# Mutating a minibinder against an anti-sigma factor antagonist

The target is an anti-sigma factor antagonist from Streptosporangiales.

Target sequence: MRLDCRRLADGVVIGVAGELDASSADDLETYVGRVWQPGRPLILDLGGLTFMDSTGLHVLLRVHGEVRRQGGRLHLAAVQDLPARLLQITEVWDALSIHPSAEAAIANLSEPPPPRLRRLMGERPPERR

Starting binder: SNVKTVRFKNLNLLVLMIFALMGLGIGERRFRGPVDIDDVIRKLREYAKRHGEKVSFEKISDRTYEMYDNGKLVATIIQESDNELHVIYHPQ

Predicted complex (target, then binder):
Amino acid sequence: MRLDCRRLADGVVIGVAGELDASSADDLETYVGRVWQPGRPLILDLGGLTFMDSTGLHVLLRVHGEVRRQGGRLHLAAVQDLPARLLQITEVWDALSIHPSAEAAIANLSEPPPPRLRRLMGERPPERR
Amino acid sequence: SNVKTVRFKNLNLLVLMIFALMGLGIGERRFRGPVDIDDVIRKLREYAKRHGEKVSFEKISDRTYEMYDNGKLVATIIQESDNELHVIYHPQ
Repeated sequence: MRLDCRRLADGVVIGVAGELDASSADDLETYVGRVWQPGRPLILDLGGLTFMDSTGLHVLLRVHGEVRRQGGRLHLAAVQDLPARLLQITEVWDALSIHPSAEAAIANLSEPPPPRLRRLMGERPPERR
Repeated sequence: SNVKTVRFKNLNLLVLMIFALMGLGIGERRFRGPVDIDDVIRKLREYAKRHGEKVSFEKISDRTYEMYDNGKLVATIIQESDNELHVIYHPQ
């Protein structure tokens, strides 16, 4: 597994390439601890991530919980077919902030929240991620 | 309100989903499929040991367990029927 880092004006993008499993998952968690500033956005660019197993998913979600606990927000970008299937069969996909690319995730950091649907006949606004 | 219900294929996937959702800040989830809560708890203990999670389980009744992390209640696990498990996650 290969990791790289790009700093943003607010937050960081970590590129993850290769396989996320028992042999590599702790390295991801350690790397996040080194480069991510608590309270800031974290984007994981998964465009190079070709495989993820249940051990990798467990550590990914531990990172998510820790980032959330420390006031940040985790975004996933460019999720490939096999990792996406695992997120879907475990029913966690809809609870994650997932974007088609790192650029889309970065743009989302500046986007204002969607308007509430109450402007239309009292209907609840649709949720956006 | 409207609690999301999820069907599960097997016990190992159910256990994975219970732990996965705990990390996501989800308030509760219902799981539909054949279930025995004692088997679920046994598998949760095995999963926690494998992944270095320091959790414990207290049996409250034949159909209810409480899950603790470092002495704090983090989830209540309820067998609602032979085919439904309800997990309530508690904020810290």

All structures and effects described here are computed predictions, not measurements, and real binding may differ.

1. Binder Ala20, in helix 1, only grazes target Leu61 and Val92. A20M: keep or toss, binding-wise? Toss; predicted binding worsens. Methionine reaches target Ser54, Leu57, His58, Leu61 and Thr90, but added contact need not mean a better fit. A long side chain may crowd a space that suits alanine.

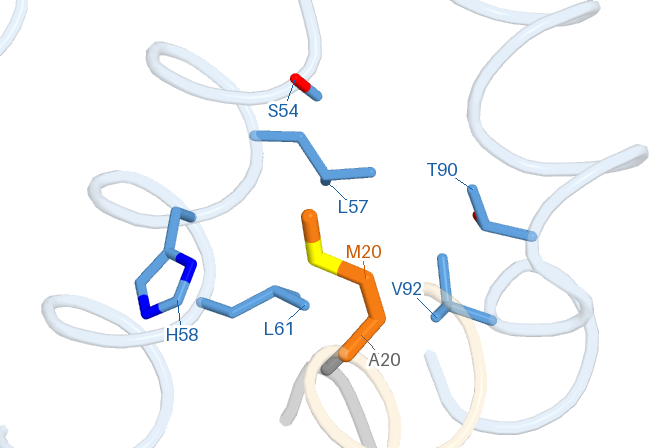
A20M beside target Ser54, Leu57, His58, Leu61, Thr90 and Val92, with the old side chain gray, the new one orange and target residues blue. Each close-up shows one of several predicted models, with close polar atoms joined by dashes; the discussion ignores those that don't recur across predictions.

2. Binder Val6, in strand 1, rests against target Glu91, and binder Leu21, in helix 1, against target Val92. Does V6Y+L21N strengthen binding? No, predicted binding gets much weaker, and the mutant cannot be placed reliably on the target. Polar asparagine may spoil a hydrophobic contact, though the bulky tyrosine could also be responsible.

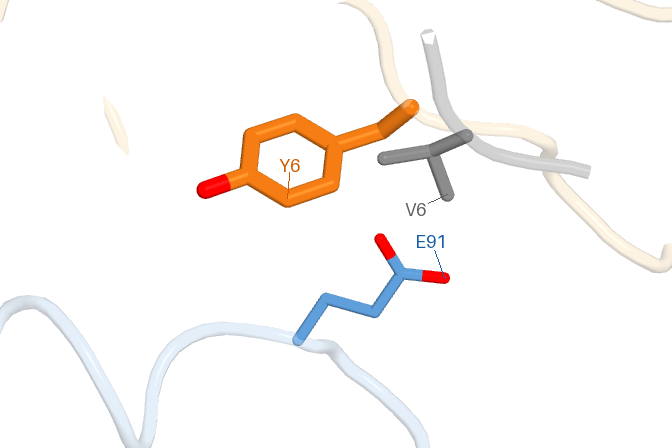
V6Y beside target Glu91.

3. In helix 1, binder Leu13 touches target Ile89, and binder Met17 touches target Thr90. How would L13R+M17A change engagement with the target? It greatly weakens modelled engagement, leaving no dependable bound arrangement. Adding a charge and shortening a neighbor probably strips nonpolar cover from this patch.

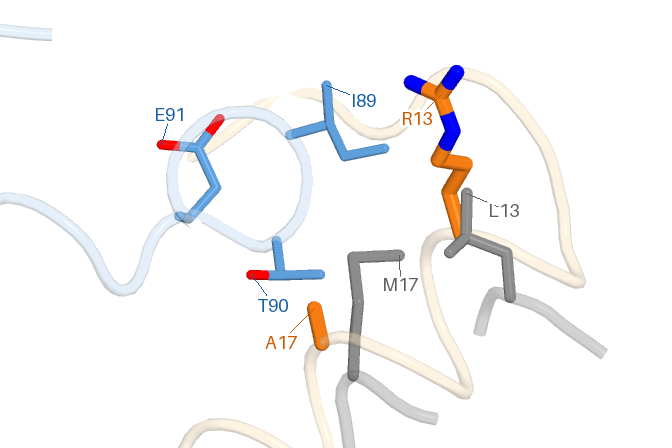
L13R+M17A near target Ile89, Thr90 and Glu91.

4. What would you expect from L13V alone, which shortens the binder side chain lying against target Ile89? Binding is predicted to weaken, and the binder's placement is uncertain. Valine is still hydrophobic, so leucine's reach and shape may matter, as may its greater ease in a helix.

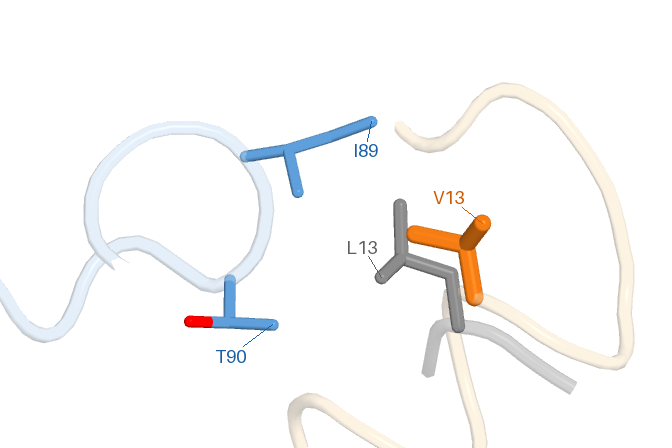
L13V near target Ile89 and Thr90.

5. Binder Met17 meets target Thr90, while its helix 1 neighbor Met22 has no lasting target contact. True or false: M17Y+M22K would outperform the running best. False; it is predicted to bind far worse, with no trustworthy docking. A rigid ring may fit poorly where flexible methionine lies, but the lysine's effect cannot be separated out.

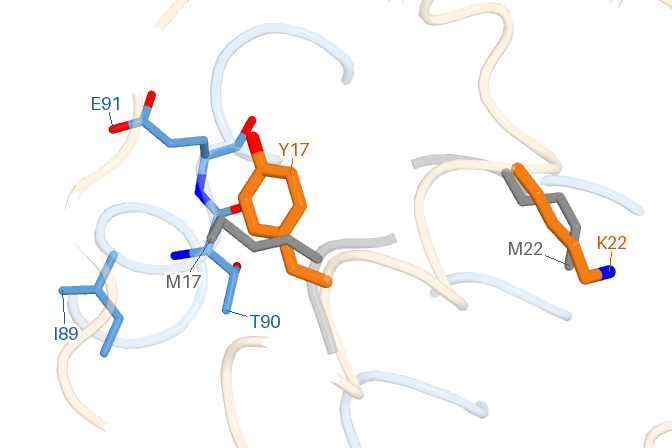
M17Y+M22K with target Ile89, Thr90 and Glu91.

6. M17H changes only the binder methionine resting on target Thr90. Keep or toss? Toss; computed binding worsens sharply, and no clear bound position emerges. This isolates position 17 and suggests that it needs a flexible, nonpolar chain, consistent with the alanine and tyrosine mutants.

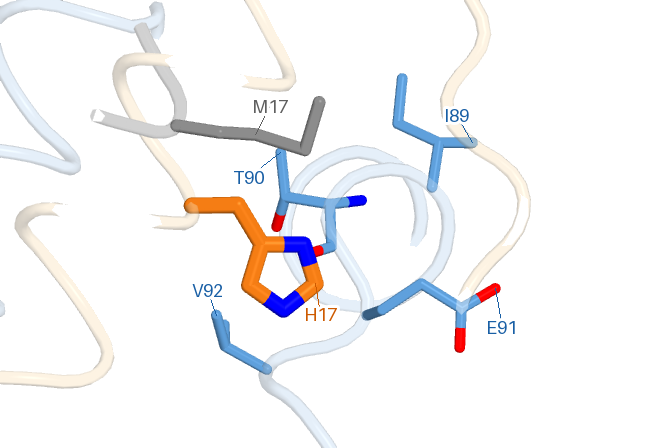
M17H near target Ile89, Thr90, Glu91 and Val92.

7. Binder Val6 contacts target Glu91, and binder His51, in helix 2, lies against target Thr55 and His58. Does V6E+H51L strengthen binding? No, predicted binding gets much weaker, and the new contacts cannot be read reliably. The glutamate may repel target Glu91, while leucine may suit its polar surroundings poorly.

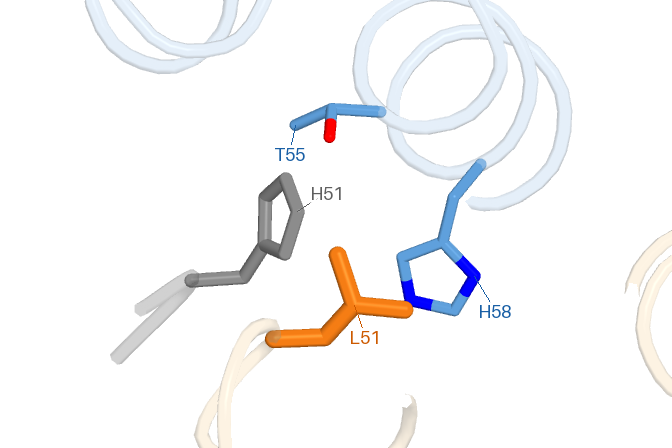
H51L beside target Thr55 and His58.

8. Binder Leu13 leans on target Ile89, while binder Ile26, in a loop, just brushes target Ala95. How would L13F+I26V change engagement? Predicted engagement falls steeply, with no settled placement. Phenylalanine may be the wrong shape for a site that seems to prefer leucine, although I26V could contribute.

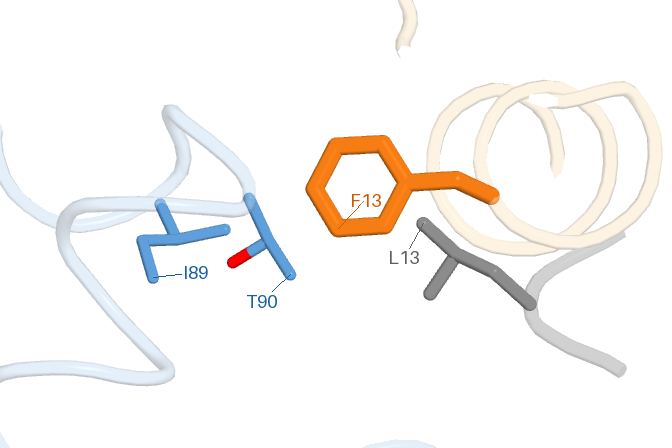
L13F near target Ile89 and Thr90.

9. Binder Leu16, in helix 1, touches target Ser54 and Thr90, and binder His51 touches target Thr55 and His58. What would you expect L16I+H51N to do to binding? It is predicted to strengthen it, and this mutant becomes the running best. Ile16 keeps both partners, Asn51 keeps target His58 but leaves Thr55, and binder Lys4 loses its salt bridge to target Asp94. These contacts do not explain the gain, and neither mutation can be credited alone.

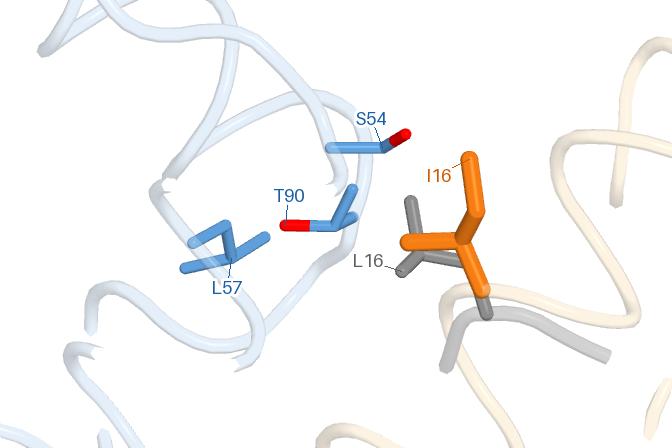
L16I beside target Ser54, Leu57 and Thr90.

10. Binder Gly25, in the loop after helix 1, makes only glancing contact with target Arg68. True or false: G25E would outperform the running best. False; expected binding is far worse, with no reliable bound structure. Despite the chance of pairing with arginine, the loop may need a backbone shape that glycine adopts more easily.

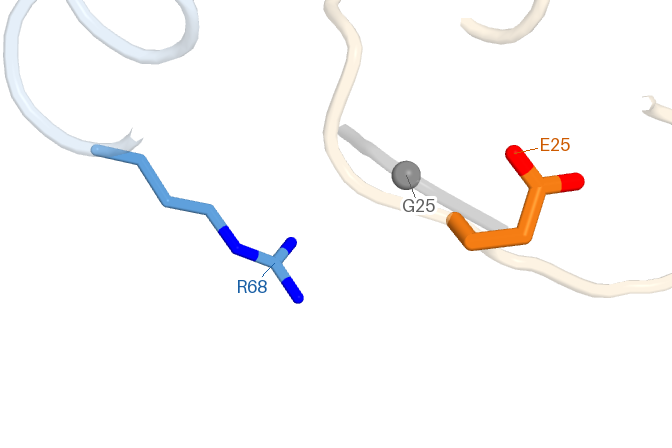
G25E near target Arg68, with the mutant laid onto the earlier design's pose.

11. Neither binder Gly27, in a loop, nor binder Ile60, in strand 3, touches the target consistently. G27P+I60V: keep or toss? Keep; predicted binding improves, and both mutations join the running best. Neither new residue makes steady contact, so the interface offers no explanation. Proline might stiffen the loop, or valine might adjust the binder's own packing.

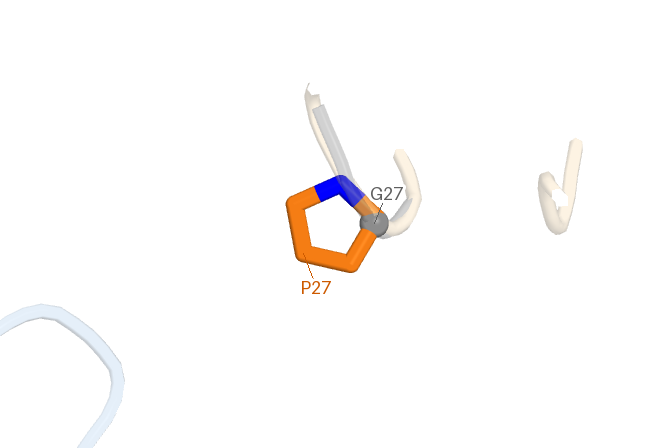
G27P, with the old binder laid onto the new pose and no target residue close enough to draw.

12. Binder Gly23, in helix 1, forms a backbone hydrogen bond with target His64. Does G23M strengthen binding? Yes, predicted binding strengthens greatly, and the mutation is carried forward. Met23 nestles against target His58, Leu61 and Arg62. Binder Leu24 gains a backbone hydrogen bond to target Arg68, while binder Phe19 loses contact with target His58. Methionine probably fills space that glycine leaves empty, and it may also steady the helix.

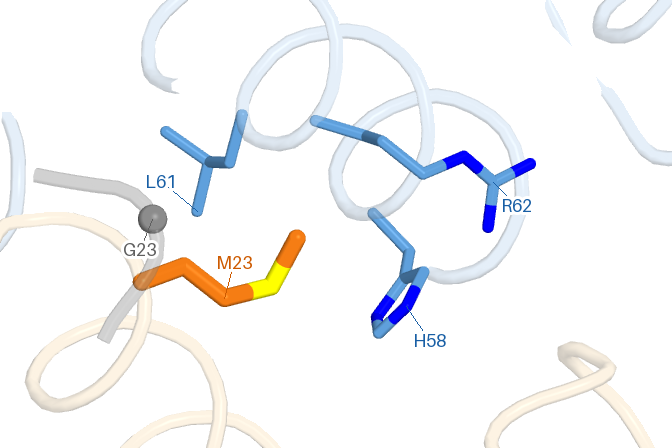
G23M beside target His58, Leu61 and Arg62.

13. Binder Val6 and Leu13 still rest on target Glu91 and Ile89, respectively. How would V6F+L13N change engagement? It greatly weakens modelled engagement. Phe6 retains its partner, but Asn13 makes no steady contact. Binder Lys4 loses its salt bridge to target Glu91, and binder Phe19 regains target His58. Losing leucine's hydrophobic fit is a plausible cause, in line with the other position 13 mutants, though V6F may share the blame.

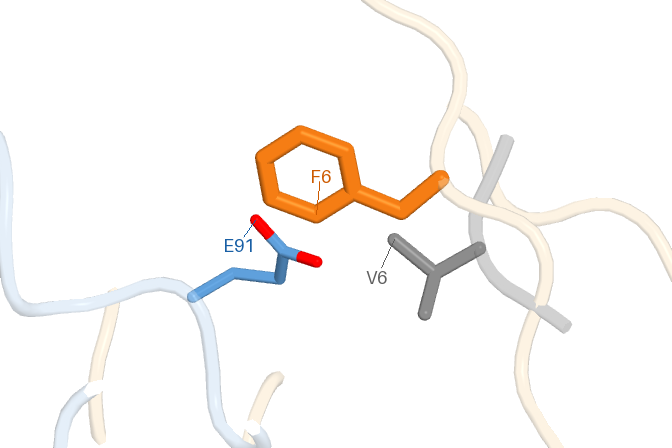
V6F beside target Glu91.

14. Binder Ile16 contacts target Ser54 and Thr90, and binder Ala20 skims target Leu61 and Val92. What would you expect from I16A+A20L? Binding is predicted to weaken. Ala16 loses its contacts, while Leu20 meets target Leu57, His58, Leu61, Thr90 and Val92. Binder Phe19 picks up target His58, but binder Leu24 leaves target His64. As with A20M, bulk at position 20 may disturb how the helix sits, and trimming Ile16 could add to the cost.

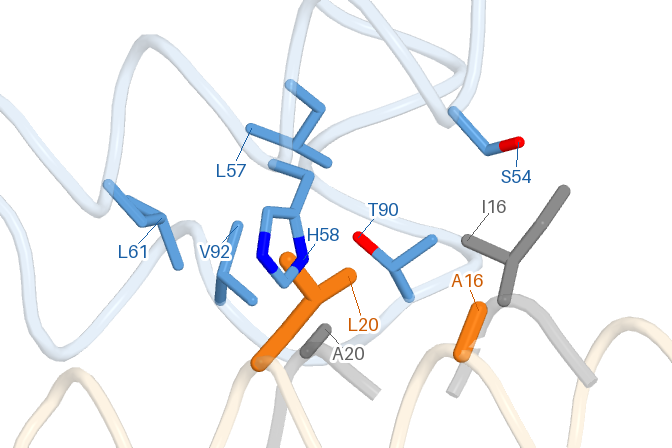
I16A+A20L with target Ser54, Leu57, His58, Leu61, Thr90 and Val92.

15. In helix 1, binder Leu21 now only grazes target Glu91. Binder Leu24 sits among target Leu61, His64, Val92 and Ala95, with a backbone hydrogen bond to Arg68. True or false: L21Y+L24K would outperform the running best. False; it is predicted to bind far worse, and its placement is unresolved. Burying lysine's charge in a largely hydrophobic pocket is probably costly, though the tyrosine may also hurt.

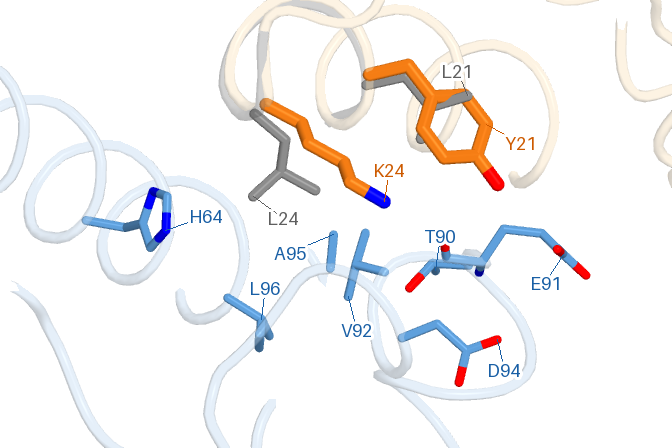
L21Y+L24K laid onto the earlier design's pose, near target residues including His64, Glu91, Val92 and Ala95.

16. Binder Lys4, in a loop, forms a salt bridge with target Glu91. K4R: keep or toss? Either; predicted binding is about the same, so the running best retains lysine. Arginine makes the same salt bridge, suggesting that either positive side chain serves.

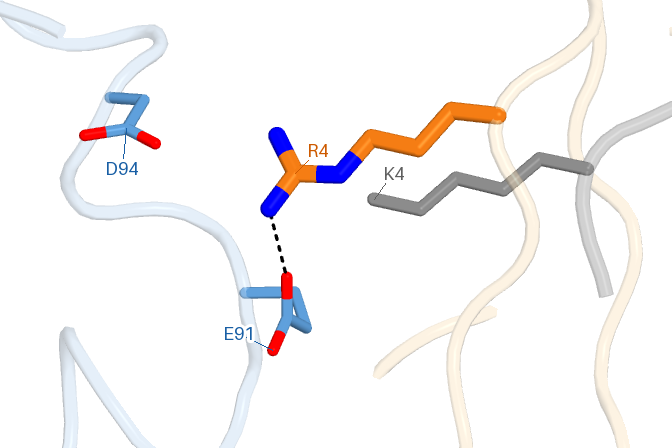
K4R near target Glu91 and Asp94.

17. Binder Leu24 occupies the pocket of target Leu61, His64, Val92 and Ala95, while binder Tyr47, in helix 2, presses against target His58 and hydrogen-bonds to it. Does L24A+Y47R strengthen binding? No, predicted binding gets weaker. Ala24 packs only against target Val92, and its backbone hydrogen bond moves from target Arg68 to His64. Arg47 bonds to target Ser54 instead of His58. Binder Leu21 and Ile26 settle onto target Glu91 and Ala95, respectively, while binder Ile16 leaves target Thr90. An underfilled pocket and the lost aromatic contact could each contribute.

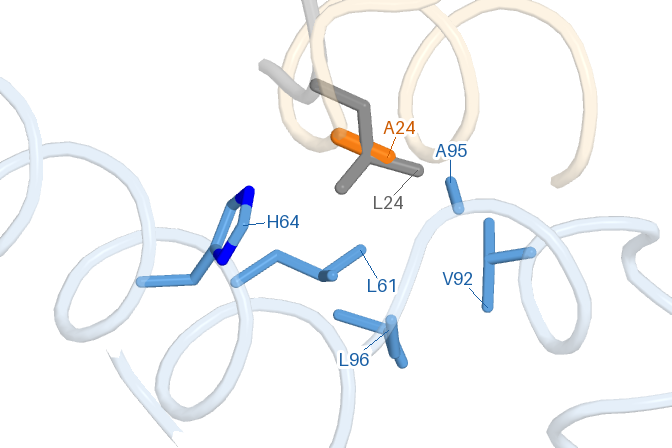
L24A near target Leu61, His64, Val92, Ala95 and Leu96.

The best design overall carries L16I+G23M+G27P+H51N+I60V and is predicted to bind far better than the starting binder.

Final binder: SNVKTVRFKNLNLLVIMIFALMMLGIPERRFRGPVDIDDVIRKLREYAKRNGEKVSFEKVSDRTYEMYDNGKLVATIIQESDNELHVIYHPQ

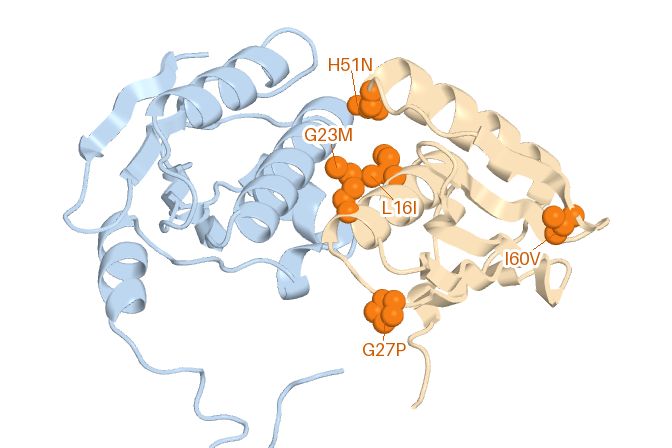
The final complex, with the target pale blue, the binder pale orange and side chains that differ from the start as orange spheres.

The predictions favor a binder that lays a closely fitted hydrophobic helix across this target. Binder Leu13 covers target Ile89, binder Ile16 meets target Ser54 and Thr90, and flexible binder Met17 lies along target Thr90 and Glu91. Binder Met23, the clearest single gain, reaches target His58, Leu61 and Arg62, while binder Leu24 fills the pocket of target Leu61, His64, Val92 and Ala95.

Around that helix, the favored design keeps polar partners. Binder Tyr47, Asn51 and Glu53 surround target His58, with the glutamate also forming a salt bridge to target Arg62. Target Glu91 is met by the binder's small, nonpolar Val6 and by lysine or arginine at position 4. G27P+I60V helps as a pair without steady target contact.

The predictions argue against enlarging binder Ala20, putting glutamate in place of Gly25, or reshaping Leu13 and Met17. Evidence from paired mutations also cautions, less directly, against replacing binder Val6, Leu21 or Tyr47, and against shrinking or charging Leu24. Added bulk appears to pay only where there is room for it, since the same methionine improves predicted binding at position 23 and worsens it at position 20.